Mutations in a minibinder against a Burkholderiales HTH Mu-type domain-containing protein

Target sequence, possibly a single domain of the protein: MPQETRRALARKYKETVRPAGVFAVRNTLSGRLYVAGSLDVEGAMNRARFELGLGSHRNKALVRDWAAHGAANFSFEVIDRVKERDDPAFDRAAELEKLLVLWREELQCHGDRGYDAP

Starting minibinder, 72 residues: QNKFSSVEEAIEFIRELAEEMKELLKEDEEKERVEKYKEKMIEVLRKNGEEYLPPREVIIDMFADELEKILQ

The two are predicted to dock like this:
């Protein structure tokens, strides 16, 4: 019974509309950036932070620097959010992709300036 | 609700969730993977939990994803 209650809460919580957006993780020693987008930007940023502590985050260069420098030398920030519209034709994912492309270009997080090398 | 009041509450939640997952698994090797994953999460919480506690939903999602990997 507690298992089903816990899972029902997780399903309900996941079904609640949450801000879509873009977040950044900055290595404050080097200035390198990791930029990512999510349909649940607060949840994704929280998850990324915890995954970096575990060493399980998909970006292995970021994991390496996190382990070498420690969590205190990284900052997390939601840098933009999709402006939601009450319109059935509104495509949250398409708007998010546009924001992510724009912010990656704006912040120049490619090559040695970022964690998402080409 | 979704947030933990303390590191100890978060650790207990993780322990309960790991036991739940082990009850869904049949093989000892699978159960050992869940146990190791739990121990790593607790280690991170003990190191960093005073500054940052993930919400319950994040922990649930991470365990669900780990269960899917185990069952592949």
């Amino acid at each position: 019974m507690p298992q089903e209650t816990r899972r029902a809460l997780a399903r309900k919580y996941k079904e609640t509309v949450r801000p879509a957006g873009v977040f950044a993780v900055r290595n404050t020693l080097s200035g390198r950036l990791y930029v990512a987008g999510s349909l649940d930007v607060e949840g994704a940023m929280n998850r990324a932070r915890f995954e970096l502590g575990l060493g399980s985050h998909r970006n292995k260069a970021l994991v390496r620097d996190w382990a070498a420098h420690g969590a205190a030398n990284f900052s997390f920030e939601v840098i933009d959010r999709v402006k939601e519209r009450d319109d059935p034709a509104f495509d949250r994912a398409a708007e998010l992709e546009k924001l992510l492309v724009l912010w990656r270009e704006e912040l120049q997080c490619h090559g040695d300036r970022g964690y998402d090398a080409p | 609700q979704n947030k933990f009041s303390s590191v100890e509450e978060a650790i207990e939640f993780i322990r309960e969730l790991a036991e739940e997952m082990k009850e869904l698994l049949k093989e000892d090797e699978e159960k050992e993977r869940v146990e190791k994953y739990k121990e790593k999460m607790i280690e991170v919480l003990r190191k960093n939990g005073e500054e940052y506690l993930p919400p319950r939903e994040v922990i649930i999602d991470m365990f669900a994803d780990e269960l899917e990997k185990i069952l592949q």

The site on this HTH Mu-type domain-containing protein was largely helical. One stretch of the target supplied Arg6, Arg7, Leu9, Ala10 and Tyr13, and another supplied Gly43, Asn46, Arg47, Arg49, Phe50, Glu51, Gly53 and Leu54, with Lys14, Arg18 and Asp40 in loops. All structures and binding outcomes here were estimated by computation, and none was measured. At each step a script mutated the parent, meaning the best binder so far. The starting design could not be placed reliably on the target.

Step 1, D65P, was predicted to weaken binding. Proline lacks a backbone NH and may have disturbed binder helix 3, although neither design had a dependable pose to check this against.

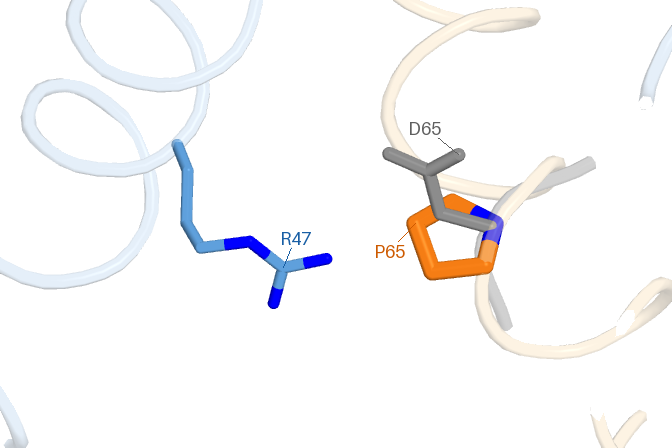
D65P near target Arg47, with the old binder laid onto the new pose, the old side chain gray, the new one orange and target residues blue. The close-ups each come from a single predicted structure, whose polar contacts are dashed; some don't hold up in repeat predictions, and the text doesn't count them.

Step 2 combined F13Y and E20S and scored below the parent. Binder helix 1 gained a hydroxyl on an aromatic ring and lost a negative charge. The pose stayed uncertain, and the two effects could not be separated.

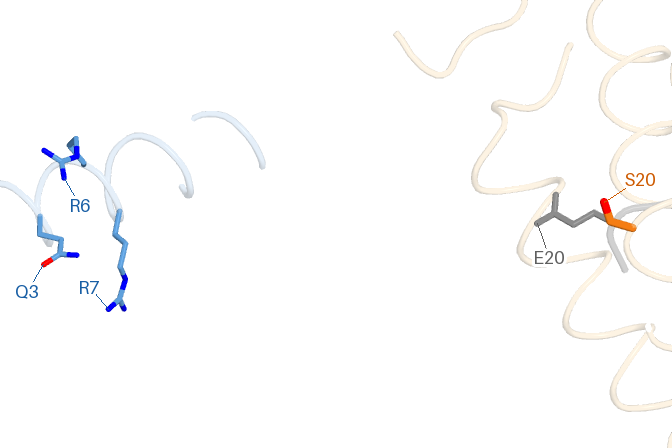
E20S with target Gln3, Arg6 and Arg7.

In step 3, V58W was inferior by the score. A bulky indole replaced a small branched side chain in binder helix 3, but no reliable contacts were available to explain the drop.

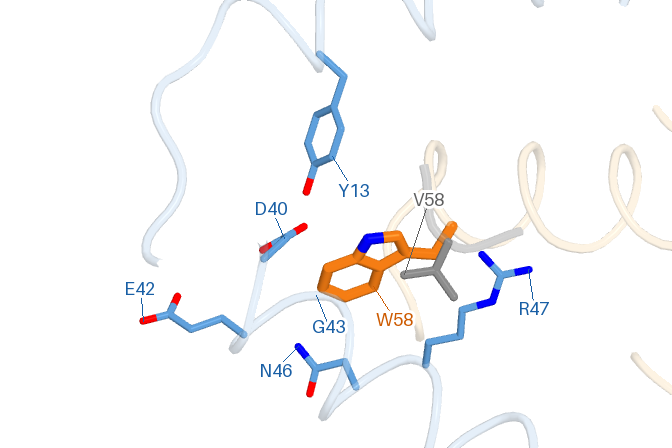
V58W among target residues including Tyr13, Asp40, Asn46 and Arg47.

Step 4, M41E, gave weaker predicted binding. Charge may have been poorly tolerated in place of a hydrophobic side chain in binder helix 2, though the binder's placement remained in doubt.

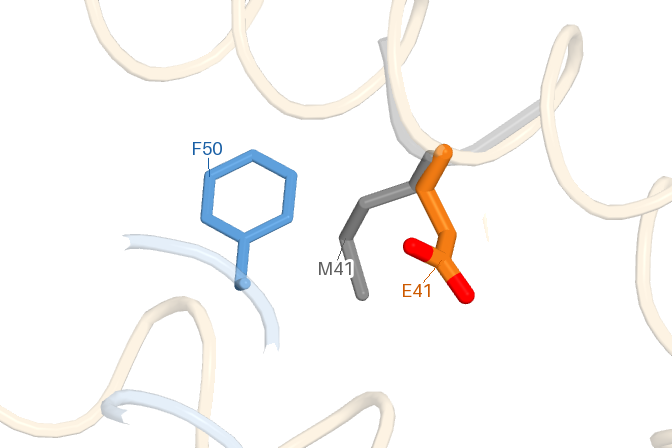
M41E near target Phe50, with the old binder overlaid on the new pose.

V44L, in step 5, was predicted to impair binding. It lengthened a side chain in binder helix 2 by one carbon, and the unsettled pose offered no explanation.

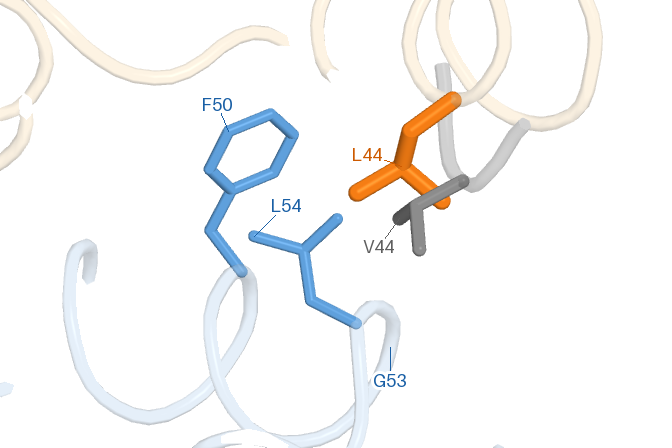
V44L with target Phe50, Gly53 and Leu54.

Step 6 paired V58Y with M62E and scored below the parent. Two hydrophobic residues a turn apart in binder helix 3 became a phenol and an acid, again without a trustworthy pose.

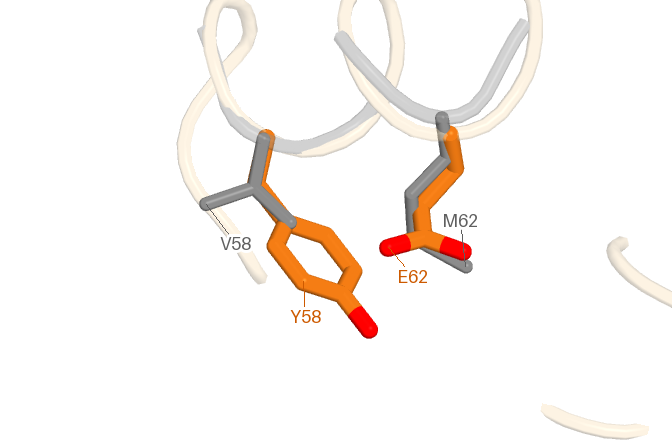
V58Y and M62E, with the old binder overlaid on the new pose.

With V44S and L45F in step 7, predicted binding was weaker. One position in binder helix 2 became small and polar while its neighbor grew bulkier. The complex was too uncertain to implicate either.

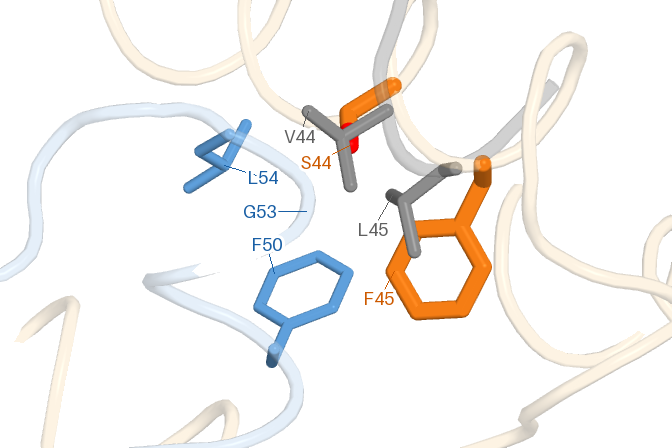
V44S and L45F with target Phe50, Gly53 and Leu54.

Step 8, V44I, was inferior by the score, and its pose was also unreliable. Both leucine and isoleucine had now fallen below valine at binder position 44, suggesting that extra bulk did not help there in the starting design.

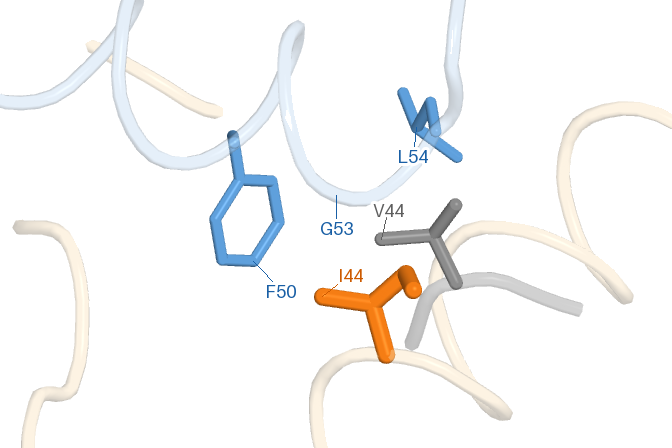
V44I with target Phe50, Gly53 and Leu54.

In step 9, E20Y and M62W were predicted to weaken binding. They put large aromatic rings on binder helices 1 and 3, but yielded no well-defined interface to interpret.

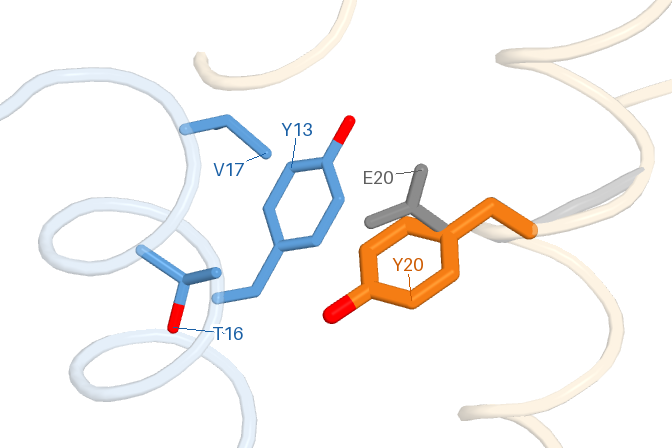
E20Y near target Tyr13, Thr16 and Val17, with the old binder overlaid on the new pose.

Step 10, M41R with P54I, scored below the parent. Binder helix 2 gained a positive charge and the following loop lost a rigid proline. Placement was still uncertain, so the cause stayed open, and the starting design remained the parent.

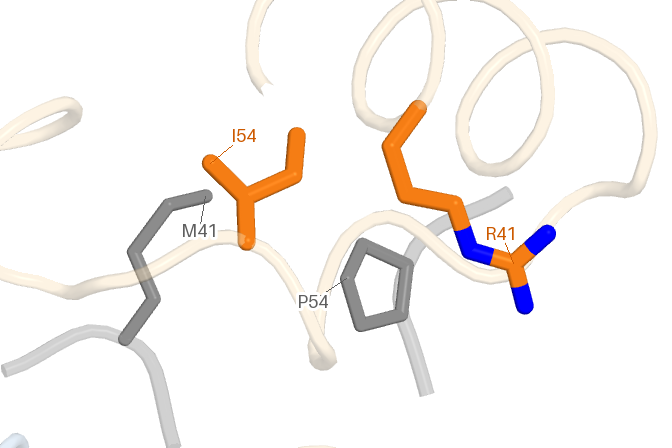
M41R and P54I, with the old binder overlaid on the new pose.

Step 11, L17N, gave stronger predicted binding and was carried forward. The binder now had a credible pose, in which Asn17 on its first helix just grazed target Arg6. A polar amide plausibly suited an arginine neighbor better than leucine did, but so light a contact hardly explained the gain.

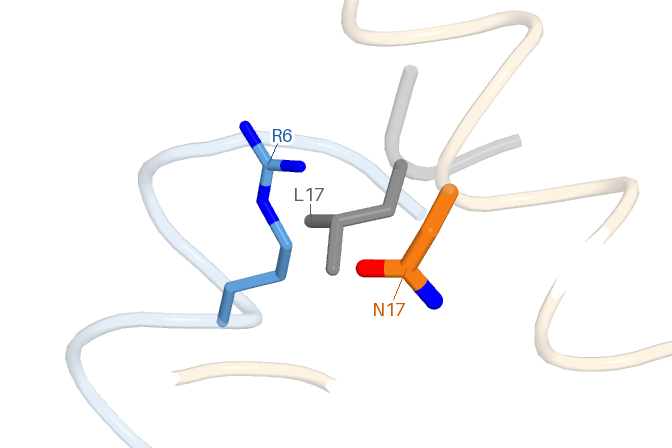
L17N with target Arg6.

In step 12, Y52H and E57D scored far above the parent, and both were kept. In the binder loop, Tyr52 had rested against target Asn46 and Arg49 and hydrogen bonded to the Asn46 backbone. His52 stayed against target Arg49 and hydrogen bonded to that residue instead. In binder helix 3, Glu57 had lain against target Tyr13 and formed a salt bridge with Arg18, whereas the shorter Asp57 sat against target Ala10 and Lys14. Both acids were close to the like charge of target Asp40.

The pose also shifted, bringing binder Arg56 and Ile60 onto target Tyr13 and letting binder Asn17 hydrogen bond to target Arg6. The smaller side chains may have allowed helix 3 to seat better, but neither mutation could be credited alone.

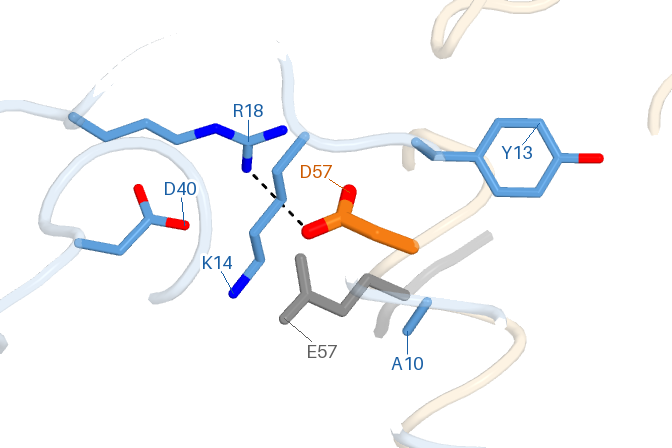
E57D with target Ala10, Tyr13, Lys14, Arg18 and Asp40.

Step 13, K36E with P55T, was predicted to improve binding and produced the new parent. Position 36 in binder helix 2 made no lasting target contact as either lysine or glutamate. In the binder loop, Pro55 had only brushed target Asn46, but Thr55 and Leu53 now both made backbone hydrogen bonds to it. The gain came despite losing the hydrogen bond from binder His52 to target Arg49 and the salt bridge from binder Asp61 to target Arg7. Replacing proline frees a backbone NH, which may have helped the loop engage the asparagine. K36E might also have contributed by making the binder more negative toward an arginine-rich target.

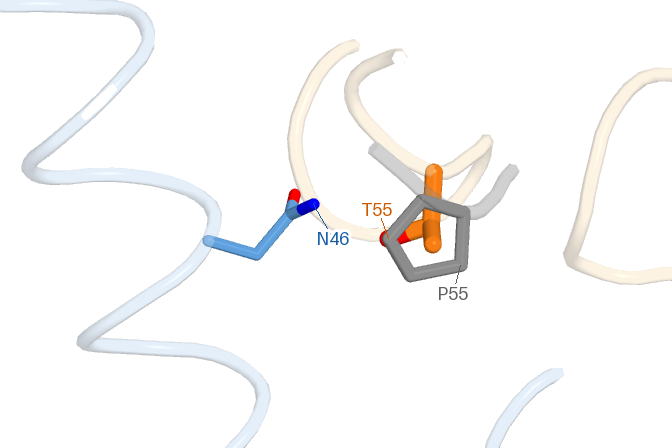
P55T with target Asn46.

M41L and P54Y, in step 14, gave far weaker predicted binding. Binder Met41 had nestled against target Phe50 and Leu54, and binder Pro54 against the same phenylalanine. Neither replacement held a steady contact. Binder His52 also came away from target Arg49, and binder Thr55 lost its hydrogen bond to target Asn46. The pair appeared to undo both the hydrophobic packing and the loop's fit.

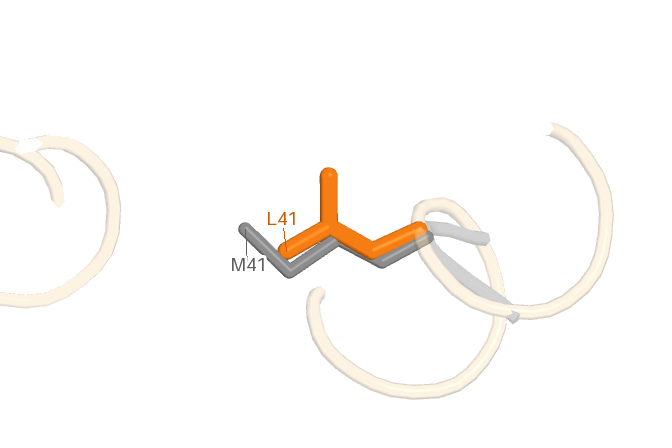
M41L, with the old binder overlaid on the new pose.

Step 15 introduced E20Y and L53T and was far inferior by the score. Binder Glu20 had made only glancing contact with target Arg6, while binder Leu53 had made a backbone hydrogen bond to target Asn46. The mutant could no longer be placed reliably. Threonine has the same backbone groups as leucine, so any harm from L53T was probably indirect, perhaps through loop shape, and E20Y could not be excluded.

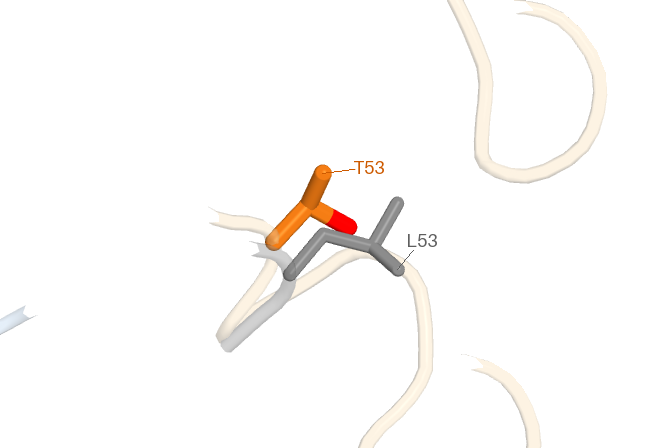
L53T, with no target residue near enough to draw.

In step 16, N2L and M41F scored below the parent. Near the binder's N terminus, Leu2 lacked the contact that Asn2 had made with target Tyr13. Binder Phe41 still met target Phe50 and Leu54, but the pose moved. Binder Tyr37 and Val58 gained contact with target Leu54 and Asn46 respectively, and binder His52 regained its hydrogen bond to target Arg49. Meanwhile binder Arg56 left target Tyr13, and binder Asp57 left target Ala10 and Lys14. Gains on one side of the site apparently did not repay losses on the other.

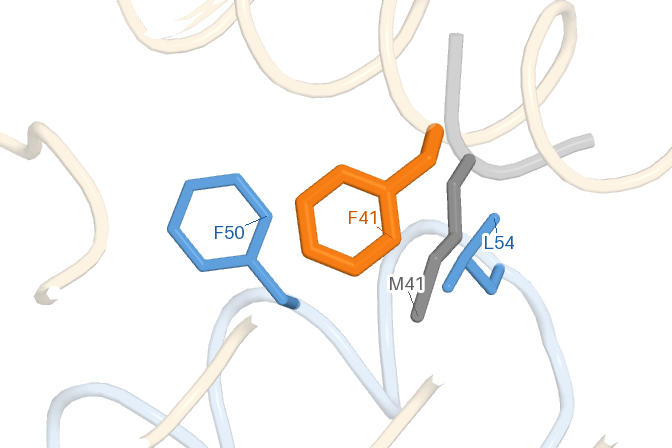
M41F with target Phe50 and Leu54.

Step 17, M41Y with E68R, was predicted to impair binding greatly. Binder Tyr41 kept methionine's contacts with target Phe50 and Leu54. In binder helix 3, however, Glu68 had formed a salt bridge with target Arg7, and Arg68 found no stable partner. Binder Asn2 and Arg56 also lost target Tyr13, and binder Asp57 lost target Ala10. Reversing a charge beside an arginine was a plausible cause, although the larger ring at binder position 41 may have shared the blame.

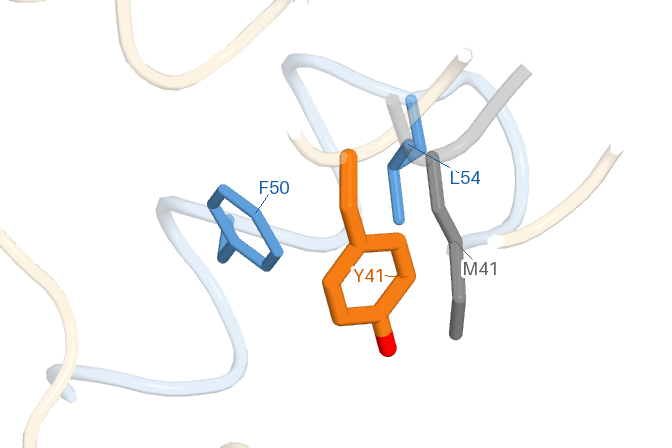
M41Y with target Phe50 and Leu54.

Q1M and M41L, in step 18, scored far below the parent. Binder Gln1 had only skimmed target Tyr13, whereas binder Met41 had lain against target Phe50 and Leu54. The mutant had no dependable pose. Both designs containing M41L fell steeply, which suggested that branched leucine could not match methionine's reach, though it was never tested alone.

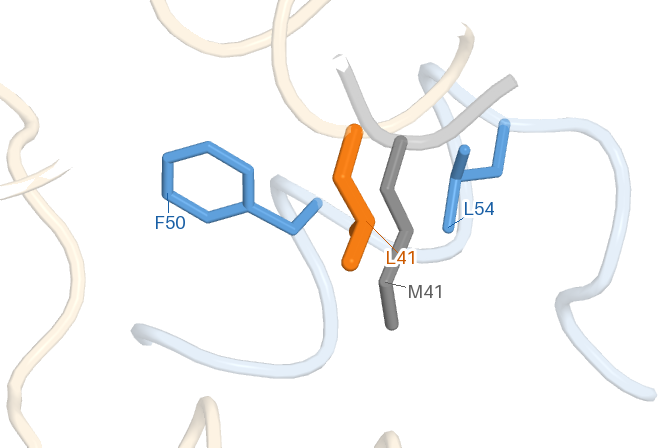
M41L with target Phe50 and Leu54.

The best design came from step 13 and carried L17N, K36E, Y52H, P55T and E57D. It scored far above the start, and its interface was predicted with confidence.

Its sequence: QNKFSSVEEAIEFIRENAEEMKELLKEDEEKERVEEYKEKMIEVLRKNGEEHLPTRDVIIDMFADELEKILQ

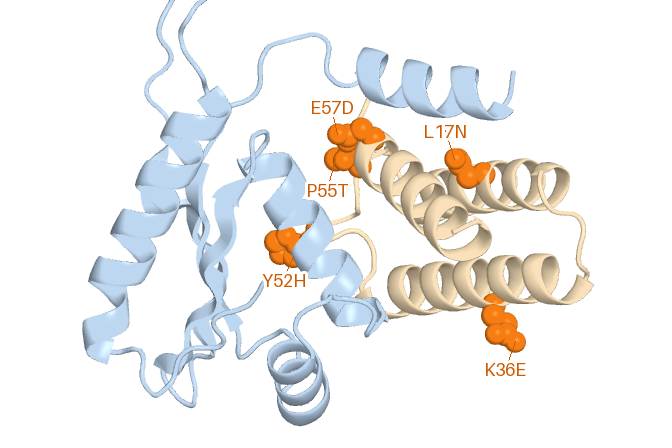
The whole final complex, with the target pale blue, the binder pale orange and side chains that differ from the start as orange spheres.

Overall, the predictions favored a binder that covered both helical stretches of the site. Binder Met41, Val44, Leu45, Pro54 and Met62 formed a hydrophobic cluster around target Phe50, with the first two also reaching target Leu54. Flexible, unbranched methionine seemed the best fit at position 41, although most alternatives came with a second mutation. Across the site, the binder's aliphatic Ile60 lay against target Arg6, Leu9, Ala10 and Tyr13, and binder Asn2 and Arg56 joined it on that tyrosine.

The favored polar contacts were backbone hydrogen bonds from binder Leu53 and Thr55 to target Asn46, and acids along binder helix 3: Asp57 and Asp61 paired with target Lys14, Asp65 with target Arg47, and Glu68 with target Arg7. In the binder, the predictions also preferred polar asparagine at 17, and the smaller histidine at 52 together with the shorter acid at 57. They disfavored designs that put proline in helix 3, replaced Met41, Leu53 or Pro54, reversed the charge at 68, or gave up contact with target Ala10 and Tyr13.